# Minibinder mutations at the YgiN interface

The target was the putative quinol monooxygenase YgiN from Actinomycetes.

Target sequence: MSTDDTTPDGLIPAAILASDTPVAVYGYARAKAGEEGRMLGEIQAIIRLTLKEDGCEQYVVHTTPDQPGAFAFYERWSSGAHLLAHVSQPFMQTYFAAIAGLVEGELEANWLHPLS

Starting binder sequence: MVEFNVKTGELIIETKKGRVTLKLSMIERLIVWGAIYELYQEYKKNGFKPSKETKVVKESFKNGKLAEYADDLFEALDELRRR

In silico complex, binder last:
């Protein structure tokens, strides 16, 4: 295990993790049929906790009209370190464990360096 | 023994019944990576000694594909952090 073993390099780009300026991600999560309500509840719970974290500049999640269980999200964090701290939170680990059986297909995530 | 490639999502676990290879989704990779991160931070905070937070990390494997291998995975990850 190296010093890099504590970072999710390859899951989150190294350039994002190393950034001392704001970073962002947008994406999409789809619930399996019949799991939409459970997934919504899990999402709502972490929104409240996430908004309290140091470095959380934006954390917005949306439903999609006429597509139950399709959730669009956008997050903005003050730095890569703040983003890393967020995904490392025990409540986020609880969330990942809870939704592991609820998500249809892959979670879409697109990593960004904000221009503004 | 465990081998984890976070980039490809491949997780290899040596169990008593043999070698298991899993292809992890993004969420499953976050779970396994988070368990490594929590174990490292917990041990660093406690002078590399077990604490109650070790139980919380094991609970991360309770659902989905990882649940079938939770005990083996935790033991393998605990062994890995000692390197």

Every structure and effect reported here was computed rather than measured.

## Trial 1: E to I at position 53

The binder's E53, in helix 2, had no steady contact with the target. For binding, isoleucine here was predicted to be detrimental, so the starting design remained the running best. The variant could not be placed reliably on the target, and the contacts do not explain the loss.

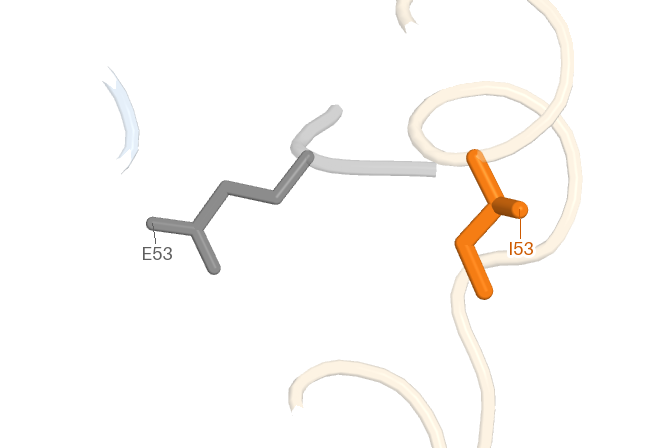
E to I at position 53, overlaid on the earlier pose, with the old side chain gray, the new one orange and no target residue (blue elsewhere) close enough to draw. Here and below, any dashes link polar atoms that lie close in one sampled model; only those that persist from model to model count as bonds in the text.

## Trial 2: I to Y at position 27 and W to L at position 33

In binder helix 1, I27 sat against the target's F96, I99, A100, V103 and L107, while W33 covered the target's T7, P8, L84, V87 and S88. Between the running best and this variant, the better predicted binder was the running best. No dependable binding geometry emerged. Tyrosine may have crowded one patch while leucine underfilled the other, but their effects were not separated.

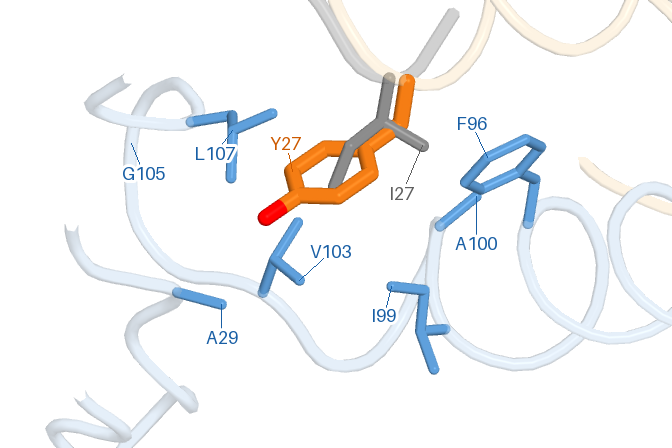
I to Y at position 27, with target residues including F96, I99, V103 and L107.

## Trial 3: L to W at position 80

L80, in binder helix 3, rested on the target's M1. With tryptophan there, the binder was predicted to hold the target less firmly, and the mutation was dropped. The variant's placement was uncertain, though the indole may simply have been too bulky.

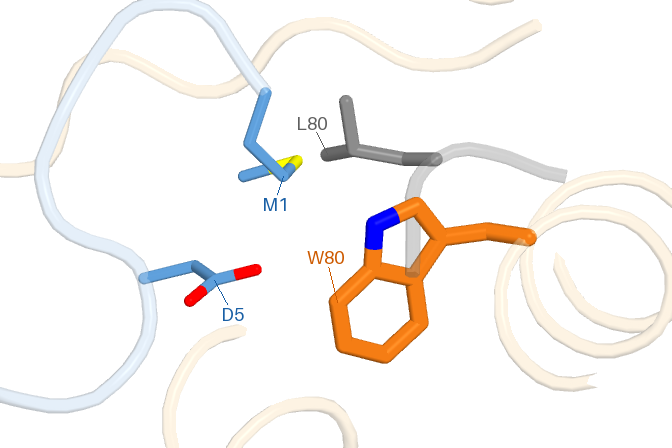
L to W at position 80, with the target's M1 and D5.

## Trial 4: W to V at position 33

The binder's W33 spanned the target's loop residues T7 and P8 and helical residues L84, V87 and S88. Carrying valine, the binder formed a weaker modelled interaction than the running best, which stayed unchanged. No trustworthy complex resulted. A short, branched side chain probably could not reach both surfaces.

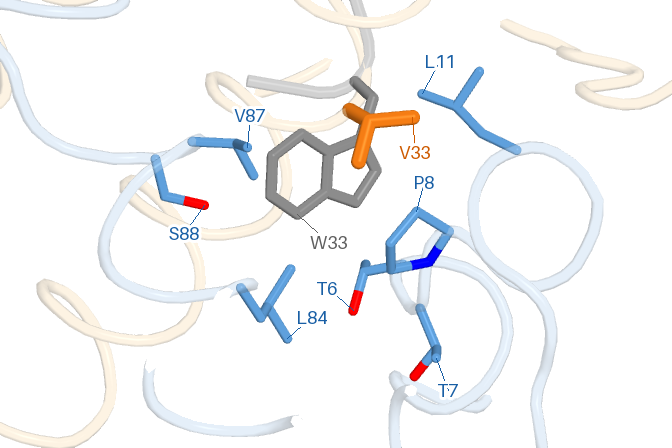
W to V at position 33, with target residues including T7, P8, L84 and V87.

## Trial 5: L to K at position 30

L30, in binder helix 1, touched the target's L11 and F96. In the presence of lysine, predicted binding appeared diminished, and leucine stayed. The new contacts could not be established, but burying a charge between two nonpolar residues would likely be costly.

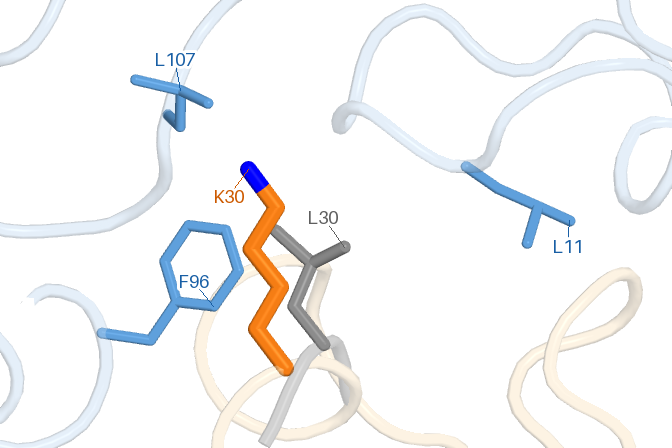
L to K at position 30, with the target's L11, F96 and L107.

## Trial 6: S to R at position 25 and G to E at position 34

The binder's loop residue S25 grazed the target's E106, and G34 in binder helix 1 grazed the target's Q93. As far as predicted binding went, the pair was detrimental and was set aside. The variant had no well-defined position on the target. Either long, charged side chain might have lacked room where a small one had been.

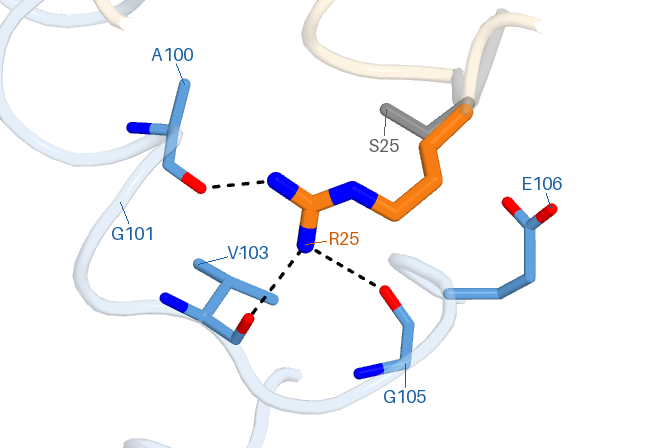
S to R at position 25, with the target's A100, G101, V103, G105 and E106.

## Trial 7: W to L at position 33 and S to D at position 60

The binder's W33 lay across the target's T7, P8, L84, V87 and S88, while S60 in binder helix 2 brushed the target's Q93 and A97. Of the two designs, the running best was expected to bind better and was kept. The variant's arrangement was unresolved. Losing the broad tryptophan ring is a plausible cause, although aspartate may have contributed.

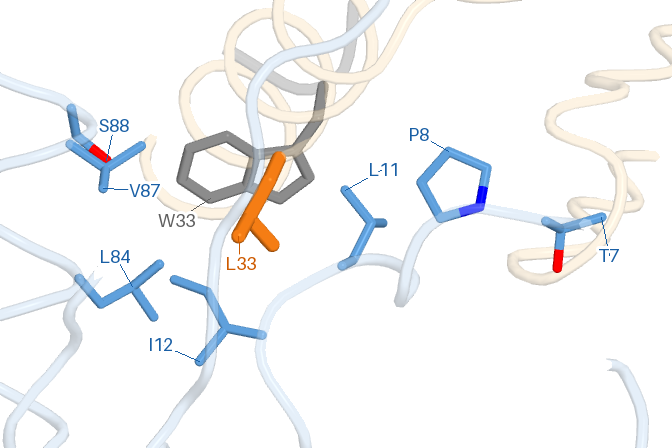
W to L at position 33, with target residues including P8, L84, V87 and S88.

## Trial 8: R to I at position 29

R29, in binder helix 1, leaned on the target's L11. With isoleucine, the modelled binder held the target less firmly, so arginine remained. No reliable contacts could be read. Arginine's long, flexible stem may have reached that leucine in a way that a shorter, branched side chain could not.

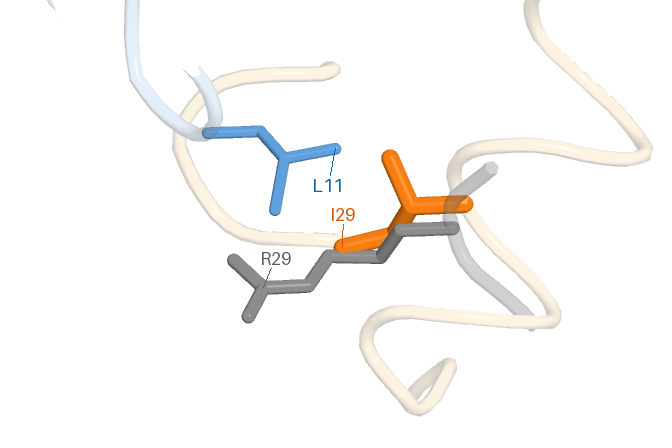
R to I at position 29, with the target's L11.

## Trial 9: Y to L at position 37

Y37, in binder helix 1, lay against the target's T6 and S88. Carrying leucine, the binder had a weaker computed interaction than the running best and went no further. Its orientation was uncertain. A flat ring with a hydroxyl may suit these small polar neighbors better than an aliphatic group.

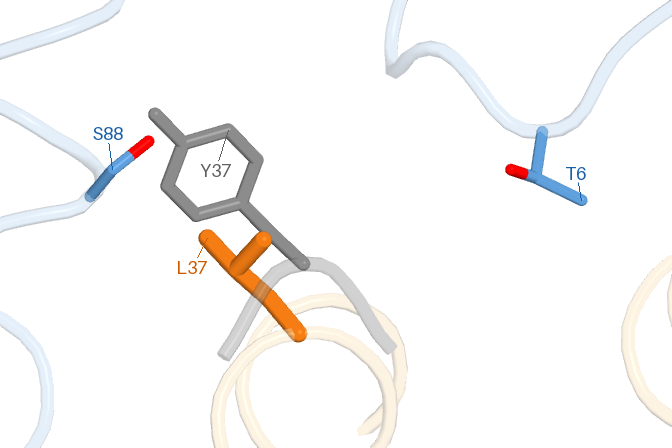
Y to L at position 37, with the target's T6 and S88.

## Trial 10: L to V at position 30 and A to N at position 35

In binder helix 1, L30 contacted the target's L11 and F96, and A35 only just reached the target's Q93. With both mutations present, binding appeared diminished in the prediction, and neither was kept. The complex was poorly defined. Valine may have left a gap, but asparagine, a poorer helix former than alanine, could also have been responsible.

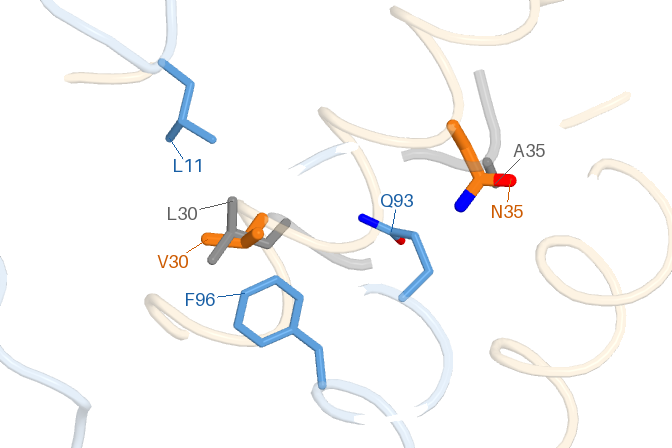
L to V at position 30 and A to N at position 35, with the target's L11, Q93 and F96.

## Trial 11: W to F at position 33

The binder's W33 bridged the target's T7 and P8 to its L84, V87 and S88. For predicted binding, phenylalanine was detrimental, leaving the running best in place. The variant found no convincing fit. Aromatic character alone seemed insufficient, suggesting that the indole's size or its NH group mattered.

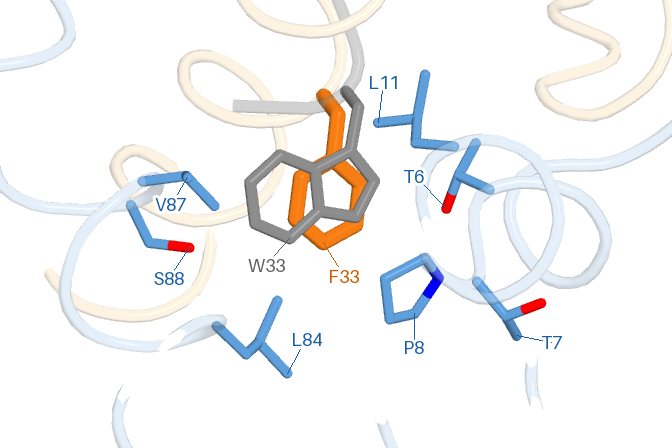
W to F at position 33, with target residues including T7, P8, V87 and S88.

## Trial 12: V to T at position 6 and W to Q at position 33

The binder's loop residue V6 touched the target's L11, and its W33 covered the target patch around P8 and V87. The running best was the better predicted binder of the two and was retained. The variant could not be positioned with confidence. Both mutations put more polar groups at largely nonpolar contacts, and the other replacements at 33 make that position the likelier cause.

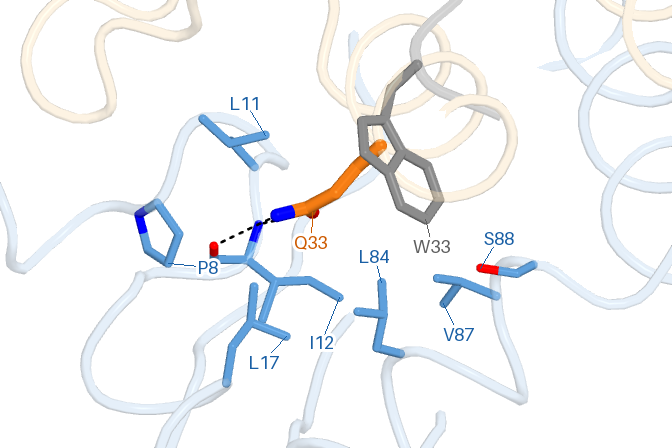
W to Q at position 33, with target residues including P8, L11, L84 and V87.

## Trial 13: L to F at position 30

The binder's L30 sat against the target's L11 and F96. With phenylalanine, the binder was predicted to hold the target more firmly, and this variant became the running best. F30 kept both contacts and added the target's I12 and V87. The larger ring probably filled a nonpolar hollow more completely, consistent with the poorer results for lysine and for the pair containing valine.

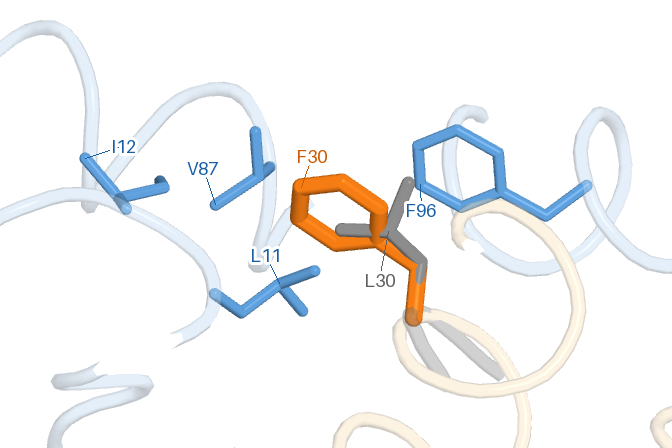
L to F at position 30, with the target's L11, I12, V87 and F96.

## Trial 14: F to Y at position 30 and G to Y at position 64

The binder's F30 nestled among the target's L11, I12, V87 and F96, while its loop residue G64 skimmed the target's A100 and G101. Carrying both tyrosines, the binder formed a far weaker predicted interaction than the running best, and the pair was discarded. No credible arrangement emerged. A buried hydroxyl at 30, lost loop flexibility at 64, or both could account for this.

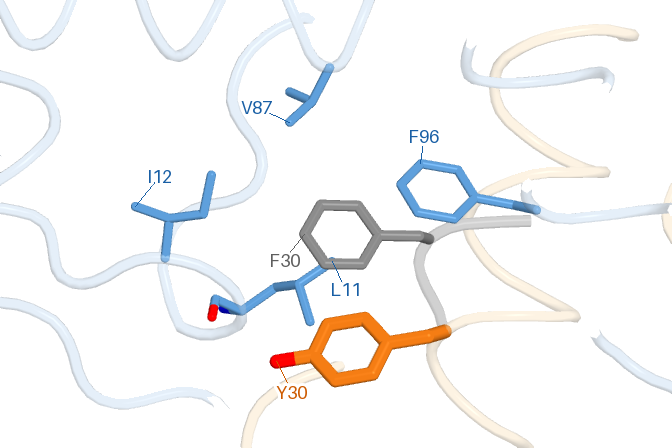
F to Y at position 30, overlaid on the earlier pose, with the target's L11, I12, V87 and F96.

## Trial 15: N to S at position 63

N63, in a binder loop, hydrogen-bonded to the backbone of the target's A97. In the presence of serine, computed binding appeared diminished, so asparagine stayed. S63 made only glancing contact with the target's A97, A100 and G101. In this design, the shorter side chain apparently fell short of the hydrogen bond.

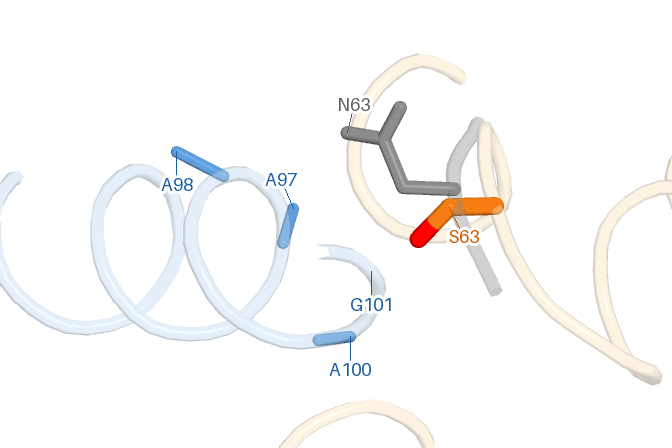
N to S at position 63, with the target's A97, A98, A100 and G101.

## Trial 16: G to S at position 34

G34, in binder helix 1, lightly touched the target's Q93. As far as binding went, serine was predicted to be strongly detrimental and was not carried forward. The variant had no reliable placement. The helix may approach the target too closely here for even a small side chain, which would also fit the loss with the pair containing glutamate.

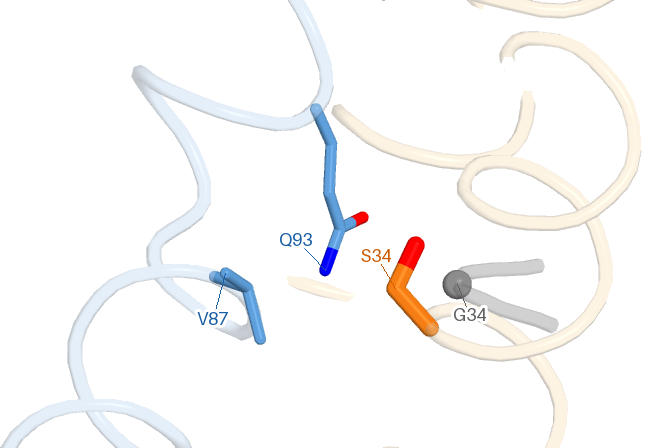
G to S at position 34, with the target's V87 and Q93.

## Trial 17: E to N at position 38 and Y to R at position 40

In binder helix 1, E38 had marginal contact with the target's P90, and Y40 rested on the target's T6. Of the two designs, the variant was by far the better predicted binder and became the running best.

N38 hydrogen-bonded to the backbone of the target's S88, and R40 formed a salt bridge with the target's D5. Elsewhere, the binder's E3 and E53 came to rest on the target's M1 and P90, respectively, and the backbone of binder I31 hydrogen-bonded to the target's Q93. The new polar contacts may have seated the whole binder more closely, although neither mutation can be credited alone.

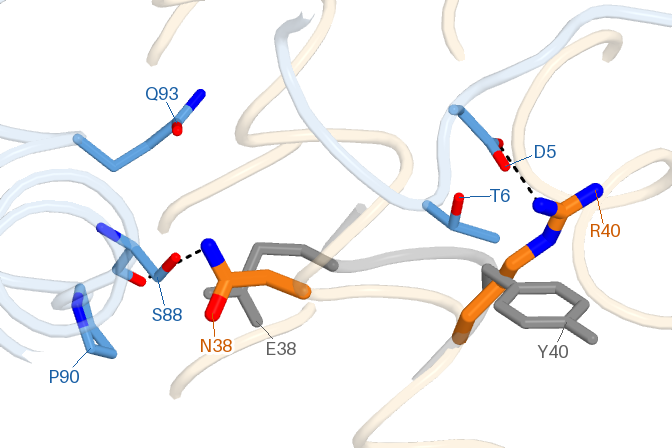
E to N at position 38 and Y to R at position 40, with the target's D5, T6, S88, P90 and Q93.

## Trial 18: E to I at position 53

The binder's E53 now lay against the target's P90. With isoleucine, the binder was expected to hold the target more firmly, and the mutation joined the running best. I53 kept the same partner, and a nonpolar side chain probably suited the proline ring better than a carboxylate. The same mutation had hurt in trial 1, when this position had no steady partner, so its value seemed to depend on that contact being in place.

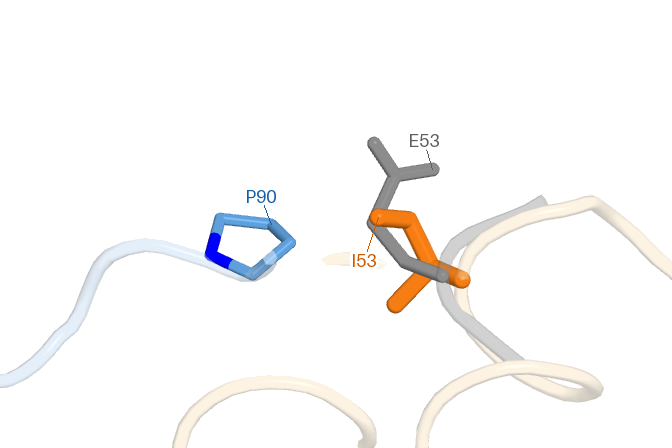
E to I at position 53, with the target's P90.

## Trial 19: N to S at position 63

The binder's N63 still hydrogen-bonded to the backbone of the target's A97. Carrying serine, the binder formed a predicted interaction that roughly matched that of the running best, which was kept. This time S63 made the hydrogen bond and sat against that alanine, while the binder's E3 and R40 lost their packing against the target's M1 and D5. Preserving the bond may explain why serine was tolerated here but not in trial 15.

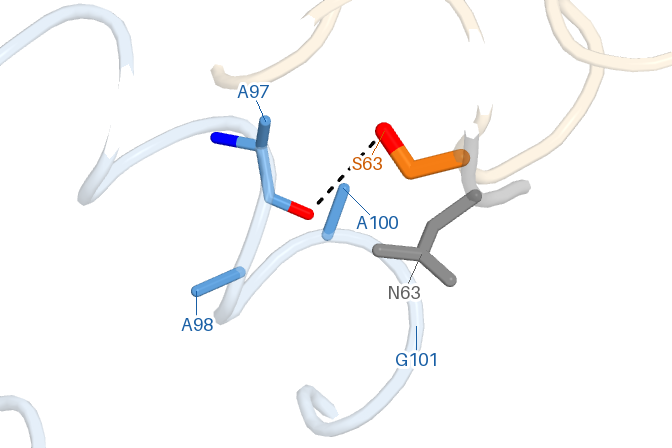
N to S at position 63, with the target's A97, A98, A100 and G101.

## What this target wants from a binder

The best design overall came from trial 18 and was predicted to bind far better than the start. It carried L to F at position 30, E to N at position 38, Y to R at position 40 and E to I at position 53.

Final binder sequence: MVEFNVKTGELIIETKKGRVTLKLSMIERFIVWGAIYNLRQEYKKNGFKPSKITKVVKESFKNGKLAEYADDLFEALDELRRR

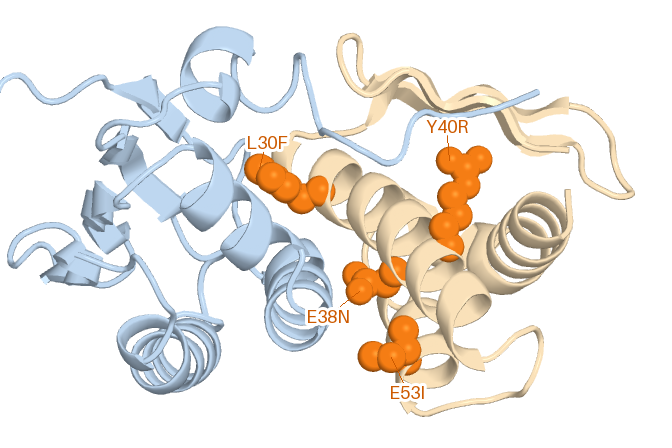
The whole final complex, with the target pale blue, the binder pale orange and the side chains that differ from the start as orange spheres.

The predictions favored a nonpolar core on binder helix 1. Phenylalanine at 30 suited the target's L11, I12, V87 and F96, while the binder's I27 covered the target patch from F96 to L107. Tryptophan at 33 linked the target's N-terminal loop to its helical L84, V87 and S88, and in the final model also hydrogen-bonded to the backbone of the target's T7. Glycine was preferred at 34, as were the binder's original R29, Y37 and L80 over the one alternative tried for each.

Around that core, the predictions favored asparagine at 38 together with arginine at 40, facing the target's S88 and D5, though the final model showed the arginine packing there without the salt bridge. They also favored a side chain at 63 able to hydrogen-bond to the backbone of the target's A97, and isoleucine at 53 once that position reached the target's P90. They argued against shrinking residue 33, putting a charge at 30 or adding a side chain at 34.